The target is Thoeris anti-defense 2-like domain-containing protein.

Target sequence: MRFGEALDDVFKYGHTMRRECWNNTLHVGYRLPDGRSEITTGYFYVKCDDVTAPYIPDALDMTAHDWVVDE

Starting minibinder: MSSRIKQLLSELGIILYELGAYNVARYYASATSKKEAREVLNIQYIEWAKLSSEEENKTESNERKLTLFKEIYDEAKELLN

Folding the sequences together gives this model.
């Protein structure tokens, strides 16, 4: 599916999204604020293995058609 | 923050630059504390994971750089524990 379709699903249903070409544990999710951190708004994150960072899409991500959504 | 940690982050940034990740390559310059260094290291690891998944990086030269990155990353992660 396209980036916008996958992103909408992640935002609405709390699923995760990954590029099908990614052959590792790399994935993108959406996290709601829970009052336990300094972050007070929802945000998209990227995670691989035990490493999490803010998600910053590049042009390849935004134009890709191989996005897959996982529950 | 120790000079060793700054050196390792700099080396990781250079490897990312050589692999074409120019926007991420400069993040090491922003770290002034161990907390900021951990945040930079996480961002660098994510970029490494993306580059490692890309077919265009399957050259002998690039595979050596990706392997070297992981070795330096592991040392930096241990020092930031």
């Amino acid at each position: 599916m396209r980036f916008g379709e996958a992103l909408d699903d992640v935002f609405k249903y709390g699923h995760t999204m990954r590029r099908e070409c990614w052959n590792n544990t790399l994935h993108v999710g959406y996290r709601l604020p829970d009052g336990r951190s300094e972050i007070t708004t929802g945000y998209f994150y990227v995670k691989c293995d035990d490493v999490t960072a803010p998600y910053i899409p590049d042009a390849l991500d935004m134009t890709a058609h191989d996005w897959v959504v996982d529950e | 923050m120790s000079s060793r940690i700054k050196q390792l982050l700099s080396e990781l940034g250079i490897i990312l630059y050589e692999l074409g990740a120019y926007n991420v390559a400069r993040y090491y310059a922003s770290a002034t504390s161990k907390k900021e260094a951990r945040e930079v290291l996480n961002i660098q690891y994510i970029e490494w994971a993306k580059l490692s998944s890309e077919e265009e990086n399957k050259t002998e030269s690039n595979e050596r750089k990706l392997t070297l990155f992981k070795e330096i990353y592991d040392e930096a992660k241990e020092l930031l524990n």

All structures and binding outcomes described here are computed predictions, not measurements.

Round 1 applies N42I+I46V+K50R to the starting design, the first template, and predicted affinity decreases sharply. All three positions lie on binder helix 3. In the template, N42 rests against target V51, I46 sits among target L26, V46, K47, C48 and V51, and K50 lies against target L26 while forming salt bridges with D58 and D61. The variant cannot be placed reliably on the target. Valine may underfill the largely nonpolar patch, but its effect cannot be separated from the others.

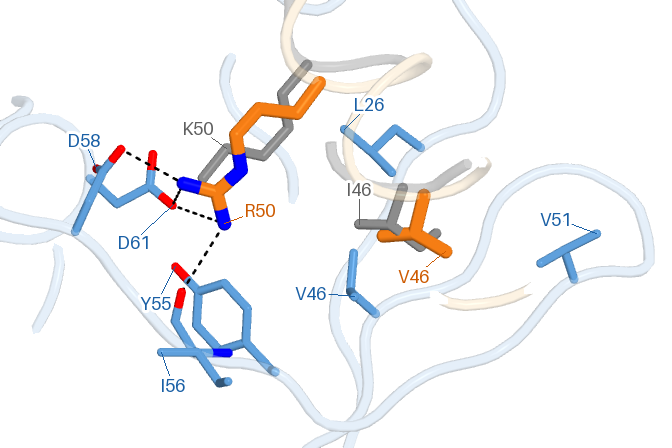
I46V and K50R, with old side chains in gray and new ones in orange, near target L26, V46, V51, D58 and D61 in blue. Only one of the repeated predictions is pictured each time, with dashes for its possible hydrogen bonds; the text counts only contacts that most of the models share.

Round 2, N62A on helix 4, leaves the ranking about the same. Neither side chain keeps contact with the target, which fits the neutral result. Binder E47 now lies near the similarly charged target D58, at no evident net cost. The template is unchanged.

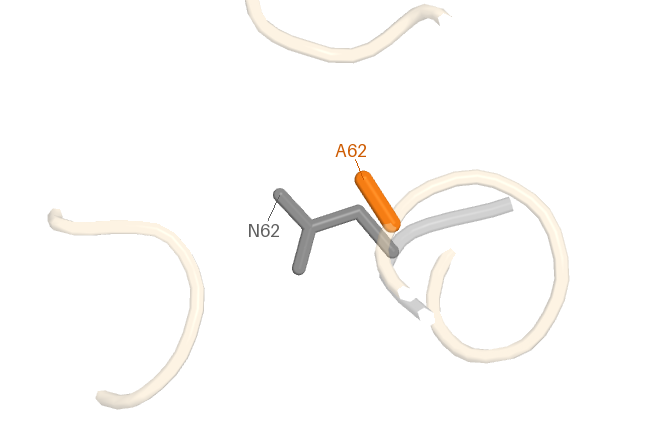
N62A, with no target residue near enough to show.

In round 3, K50R alone is expected to hurt. Arginine retains lysine's contact with target L26 and its salt bridges to D58 and D61, so the contacts do not explain the loss. Its broader charged group may fit less comfortably here. The template keeps lysine.

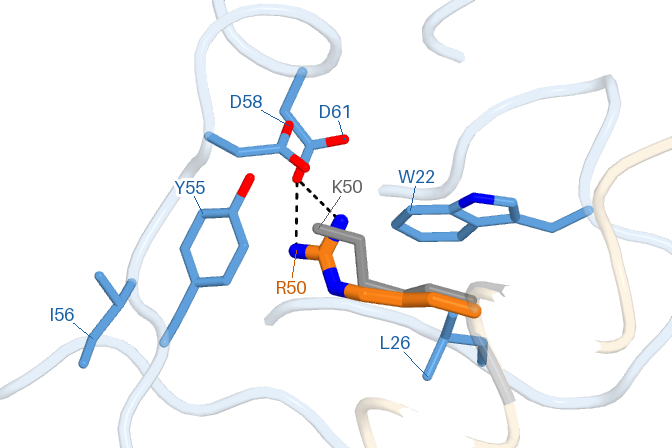
K50R beside target W22, L26, D58 and D61.

Round 4 introduces I46W+Y73W, which ranks far worse. Binder I46 normally nestles against the target's strands, whereas Y73, on helix 4, only grazes target V51. No dependable model of the new complex emerges. Tryptophan is plausibly too bulky for position 46, although either replacement could be responsible.

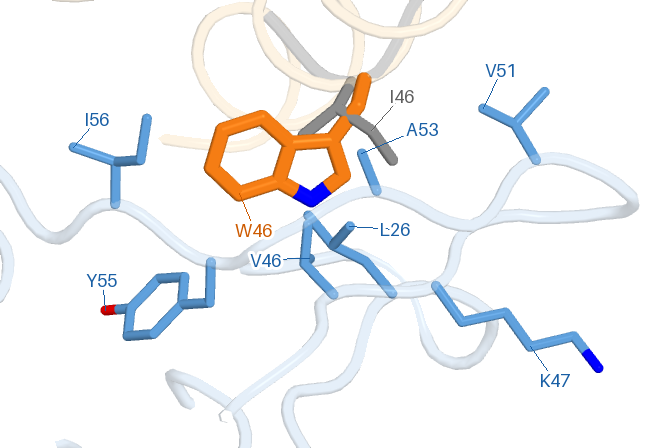
I46W among target L26, V46, K47 and V51.

A49Y, in round 5, is predicted to weaken binding greatly. On helix 3, A49 touches target C48 and comes close enough for a backbone hydrogen bond to target N24. With tyrosine, the binding arrangement becomes uncertain. The likely reason is that this close approach leaves no room for an aromatic ring.

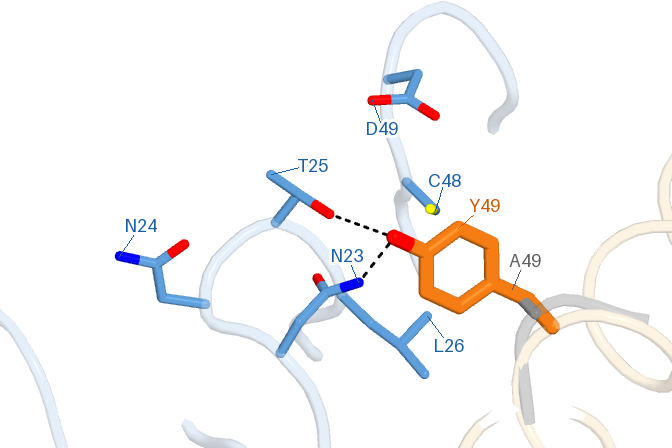
A49Y near target N24, L26, C48 and D49.

Round 6 makes N42Q+K77N, and the result is expected to be a much weaker binder. Glutamine lengthens the side chain resting on target V51, while asparagine removes the charge through which helix 4 pairs with target D50. Either could matter, but the variant's placement is too uncertain to reveal new contacts.

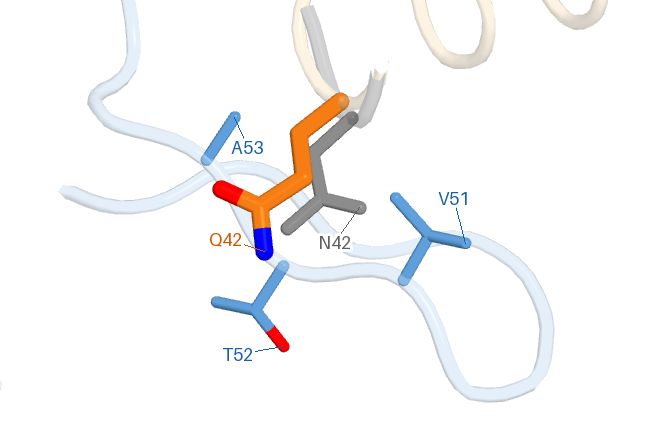
N42Q beside target V51, T52 and A53.

With S53E in round 7, predicted affinity decreases. The helix 3 serine leans on target W22. Glutamate keeps that contact and extends to target N23 and N24, hydrogen bonding to both, including the N23 backbone. Binder E47 also approaches target D58 again. The added bonds may not repay that repulsion or the cost of stripping water from a carboxylate, and the starting design remains the template.

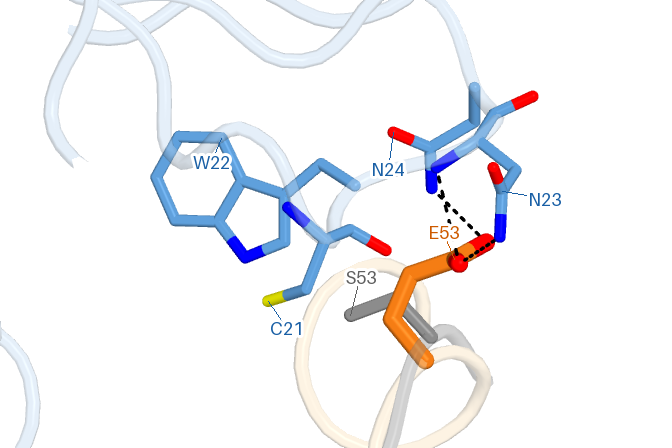
S53E against target C21, W22, N23 and N24.

Round 8, I46F+S53N, ranks much worse. It alters both the isoleucine seated on the target's strands and the serine against target W22, and yields no trustworthy complex. As in round 4, an aromatic ring may be the wrong shape for position 46, but a second replacement again clouds the inference.

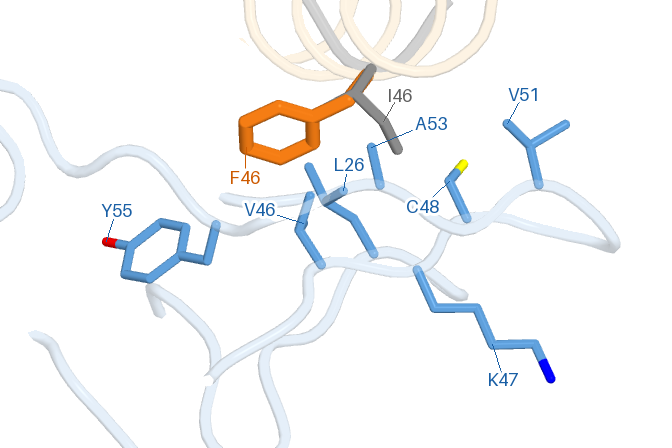
I46F among target L26, V46, K47, C48 and V51.

Round 9 brings Y22E+E60D, and predicted affinity increases. Binder position 22 is in a loop and position 60 is on helix 4, and neither engages the target consistently before or after. The contacts offer no explanation, though an effect on the binder's own fold or charge is possible. Both replacements enter the template.

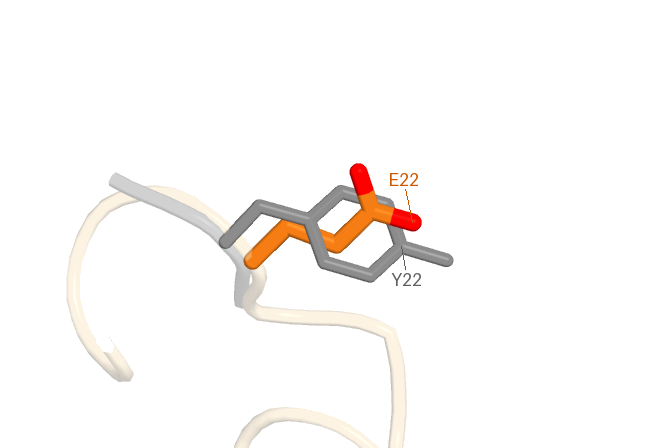
Y22E, with no target residue within drawing range.

In round 10, Y17K+V24P+K77R is expected to help. Arginine preserves the salt bridge from binder position 77 to target D50, while position 17 on helix 1 and position 24 on helix 2 stay out of the interface. Arginine can offer a carboxylate more hydrogen bonds than lysine, and proline can steady the start of a helix, but no single replacement can take the credit. This design becomes the template.

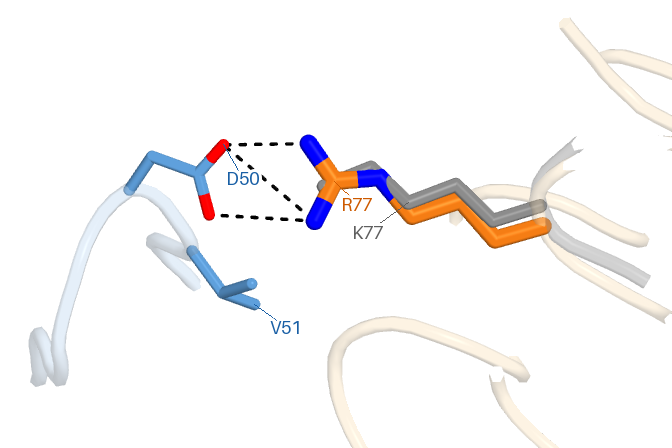
K77R beside target D50 and V51.

Round 11 combines A49S+S53H+R77Y and is predicted to weaken binding substantially. Binder S49 still touches target C48 but lacks the backbone hydrogen bond to N24. Histidine keeps the contact with target W22, reaches C21 and hydrogen bonds to T25, while tyrosine gives up the salt bridge to target D50. The new loop contacts apparently cannot make up for the lost polar anchors.

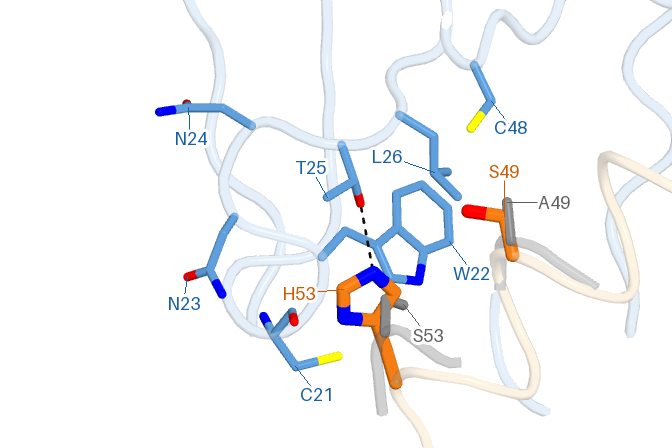
S53H and A49S near target C21, W22, N24, T25 and C48.

K50I+S52K, in round 12, ranks worse. Isoleucine still meets target L26 but cannot pair with D58 or D61. Nearby on helix 3, S52 only brushes target N23, and the lysine replacing it finds no lasting partner. The lost salt bridges are the likelier cause, suggesting that nonpolar contact alone is not enough at position 50.

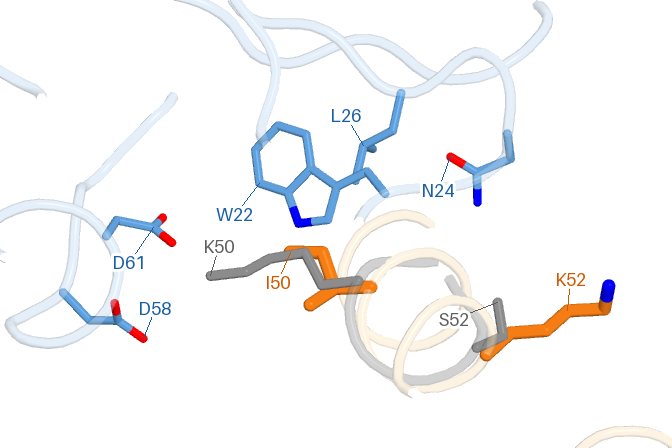
K50I and S52K near target W22, N24, L26, D58 and D61.

Round 13 applies I43Y+S53Y+R77H, with a large decrease in predicted affinity. On helix 3, I43 hardly reaches target A53, whereas Y43 lies against A53, P54 and I56 and hydrogen bonds to the P54 backbone. Binder Y53 stays on target W22 and adds a hydrogen bond to N23. However, H77 loses target D50, binder A49 loses its bond to target N24, and binder K50 leaves target L26. The larger rings may gain their contacts by unseating the helix.

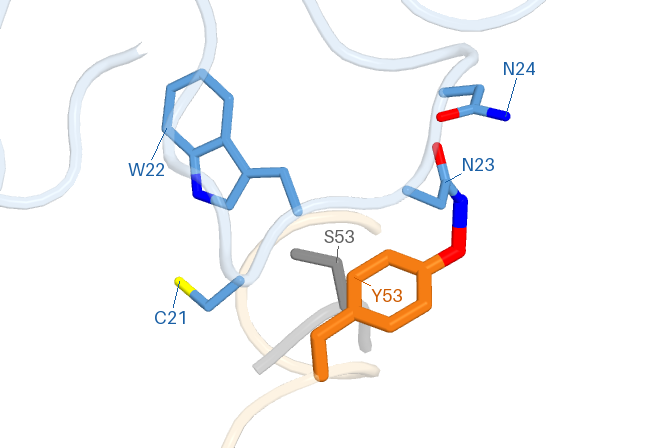
S53Y against target C21, W22, N23 and N24.

Round 14 makes E55L, which is expected to give a stronger binder. This loop position has no persistent target contact in either form, but its neighbor, binder E54, gains a salt bridge to target R19 and a hydrogen bond to W22. Removing the adjacent negative charge or reshaping the loop may let E54 settle there, even though it also comes near the acidic target D61. E55L joins the template.

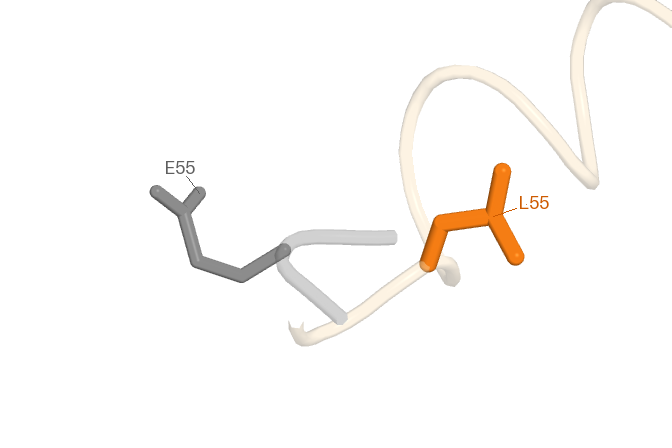
E55L, with the old binder overlaid on the new pose and no target residue near enough to show.

In round 15, E47K+S53E+T67S leaves predicted affinity essentially unchanged. On helix 3, K47 turns a repulsion with target D58 into a salt bridge. Binder E53 again reaches from target W22 to N23 and N24, hydrogen bonding to N23, and binder E54 gains contact with target L60. Position 67 on helix 4 remains outside the interface. Gains and losses may cancel, and none of the replacements is carried forward.

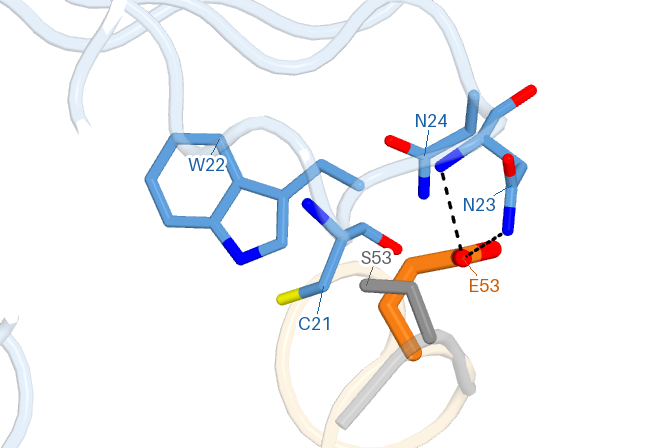
S53E beside target C21, W22, N23 and N24.

Round 16 makes S53E alone on the same template and ranks worse. Glutamate once more adds contacts with target N23 and N24 and hydrogen bonds to N23, yet serine's simple contact with W22 is preferred. This implies that E47K+T67S offsets a penalty in round 15, most plausibly through the salt bridge to target D58, although E47K is not tested alone.

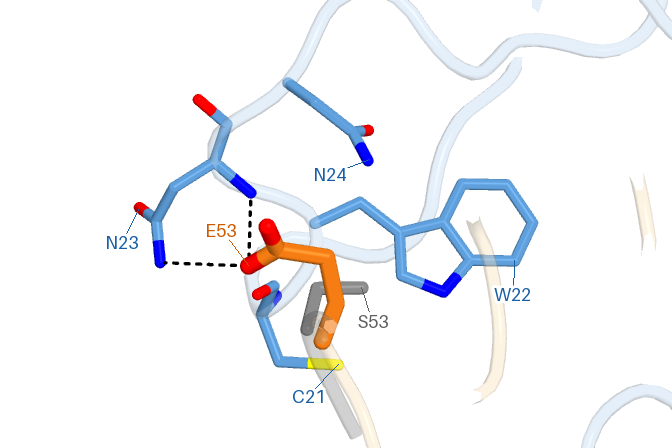
S53E next to the target loop from C21 to N24.

S53E+E71A+E78S, in round 17, is expected to hurt severely. Here binder E53 touches only target W22, as serine does, and helix 4 positions 71 and 78 have no regular target partner before or after. Elsewhere, binder N42 loses the hydrogen bond it makes to the target T52 backbone in the template, and binder A49 loses both target N24 and C48. Helix 3 seems to sit differently, though the contacts do not show why.

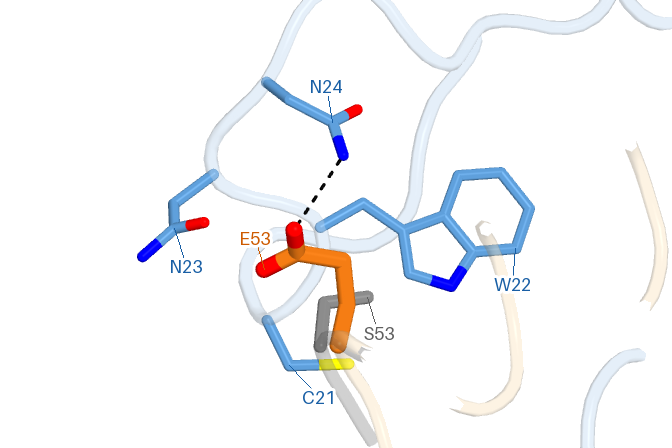
S53E with target C21, W22, N23 and N24.

Round 18 introduces A49L+R77K, and predicted affinity decreases steeply. Leucine keeps contact with target C48 but loses the backbone bond to N24, and the restored lysine fails to hold target D50. Binder Y45 also parts from target C48 and D49, and binder I46 from target K47. New contacts, from binder E22 to target D58 and A59 and from binder K50 to target W22, suggest a shifted binder. Since lysine pairs with target D50 in the starting design, crowding by leucine is the more probable cause.

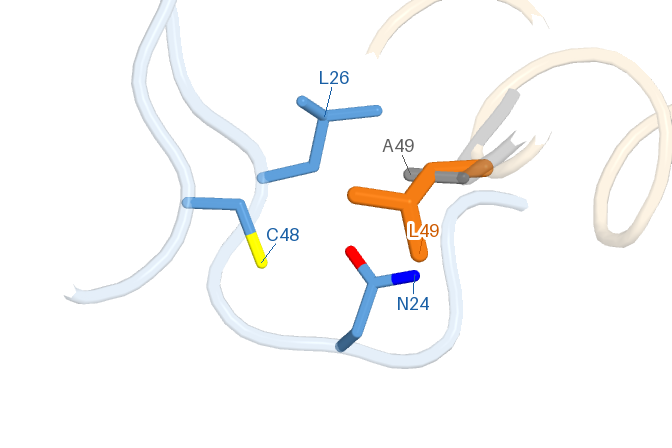
A49L near target N24, L26 and C48.

Round 19, Y45I+Y73M, is predicted to weaken binding by a wide margin. On helix 3, Y45 covers target C48 and V51 and hydrogen bonds to D49, whereas isoleucine, shorter and without a hydroxyl, retains only V51. Methionine loses the faint contact that binder Y73 has with target V51. The losses at position 45 look more important, but the pair is not separated.

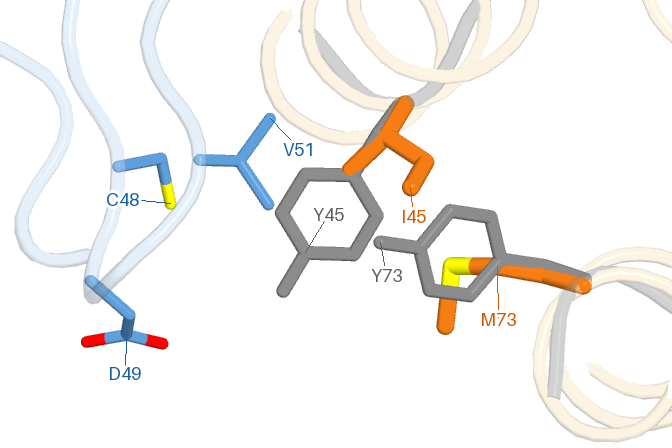
Y45I and Y73M beside target C48, D49 and V51.

The best design is the template from round 14, carrying Y17K+Y22E+V24P+E55L+E60D+K77R. It ranks far better than the start, and its interface is predicted with confidence.

Final sequence: MSSRIKQLLSELGIILKELGAENPARYYASATSKKEAREVLNIQYIEWAKLSSELENKTDSNERKLTLFKEIYDEARELLN

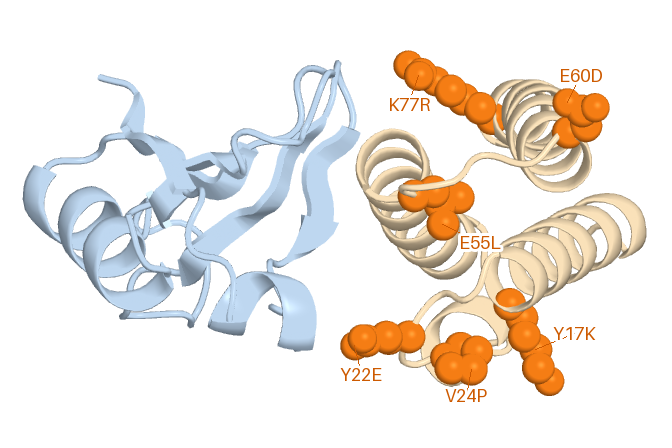
The final complex, with the target in pale blue, the binder in pale orange and side chains that differ from the start as orange spheres.

The predictions favor a binder that keeps helix 3 seated closely against the target's strands and neighboring loops. Binder I46 supplies a branched aliphatic side chain for the patch around target L26, V46, C48 and V51. Binder Y45 provides a ring for target C48 and V51 and a hydrogen bond to D49, while binder N42 touches target V51 and bonds to the T52 backbone. Small residues are favored where the helix meets target N24, C48 and W22, namely alanine at position 49 and serine at 53.

Around this core, the predictions favor complementary charges: binder K50 for target D58 and D61, binder E54 for target R19, and arginine or lysine at 77 for target D50. Lysine at binder position 47 is promising but unproven. They disfavor enlarging binder positions 49 and 53, exchanging K50 even for arginine, and, on the evidence of combined replacements, resizing I46, replacing N42 or Y45, or removing the charge at 77. Extra contacts do not by themselves raise predicted affinity, and every improved design leaves the contact residues of helix 3 intact while changing positions outside that helix.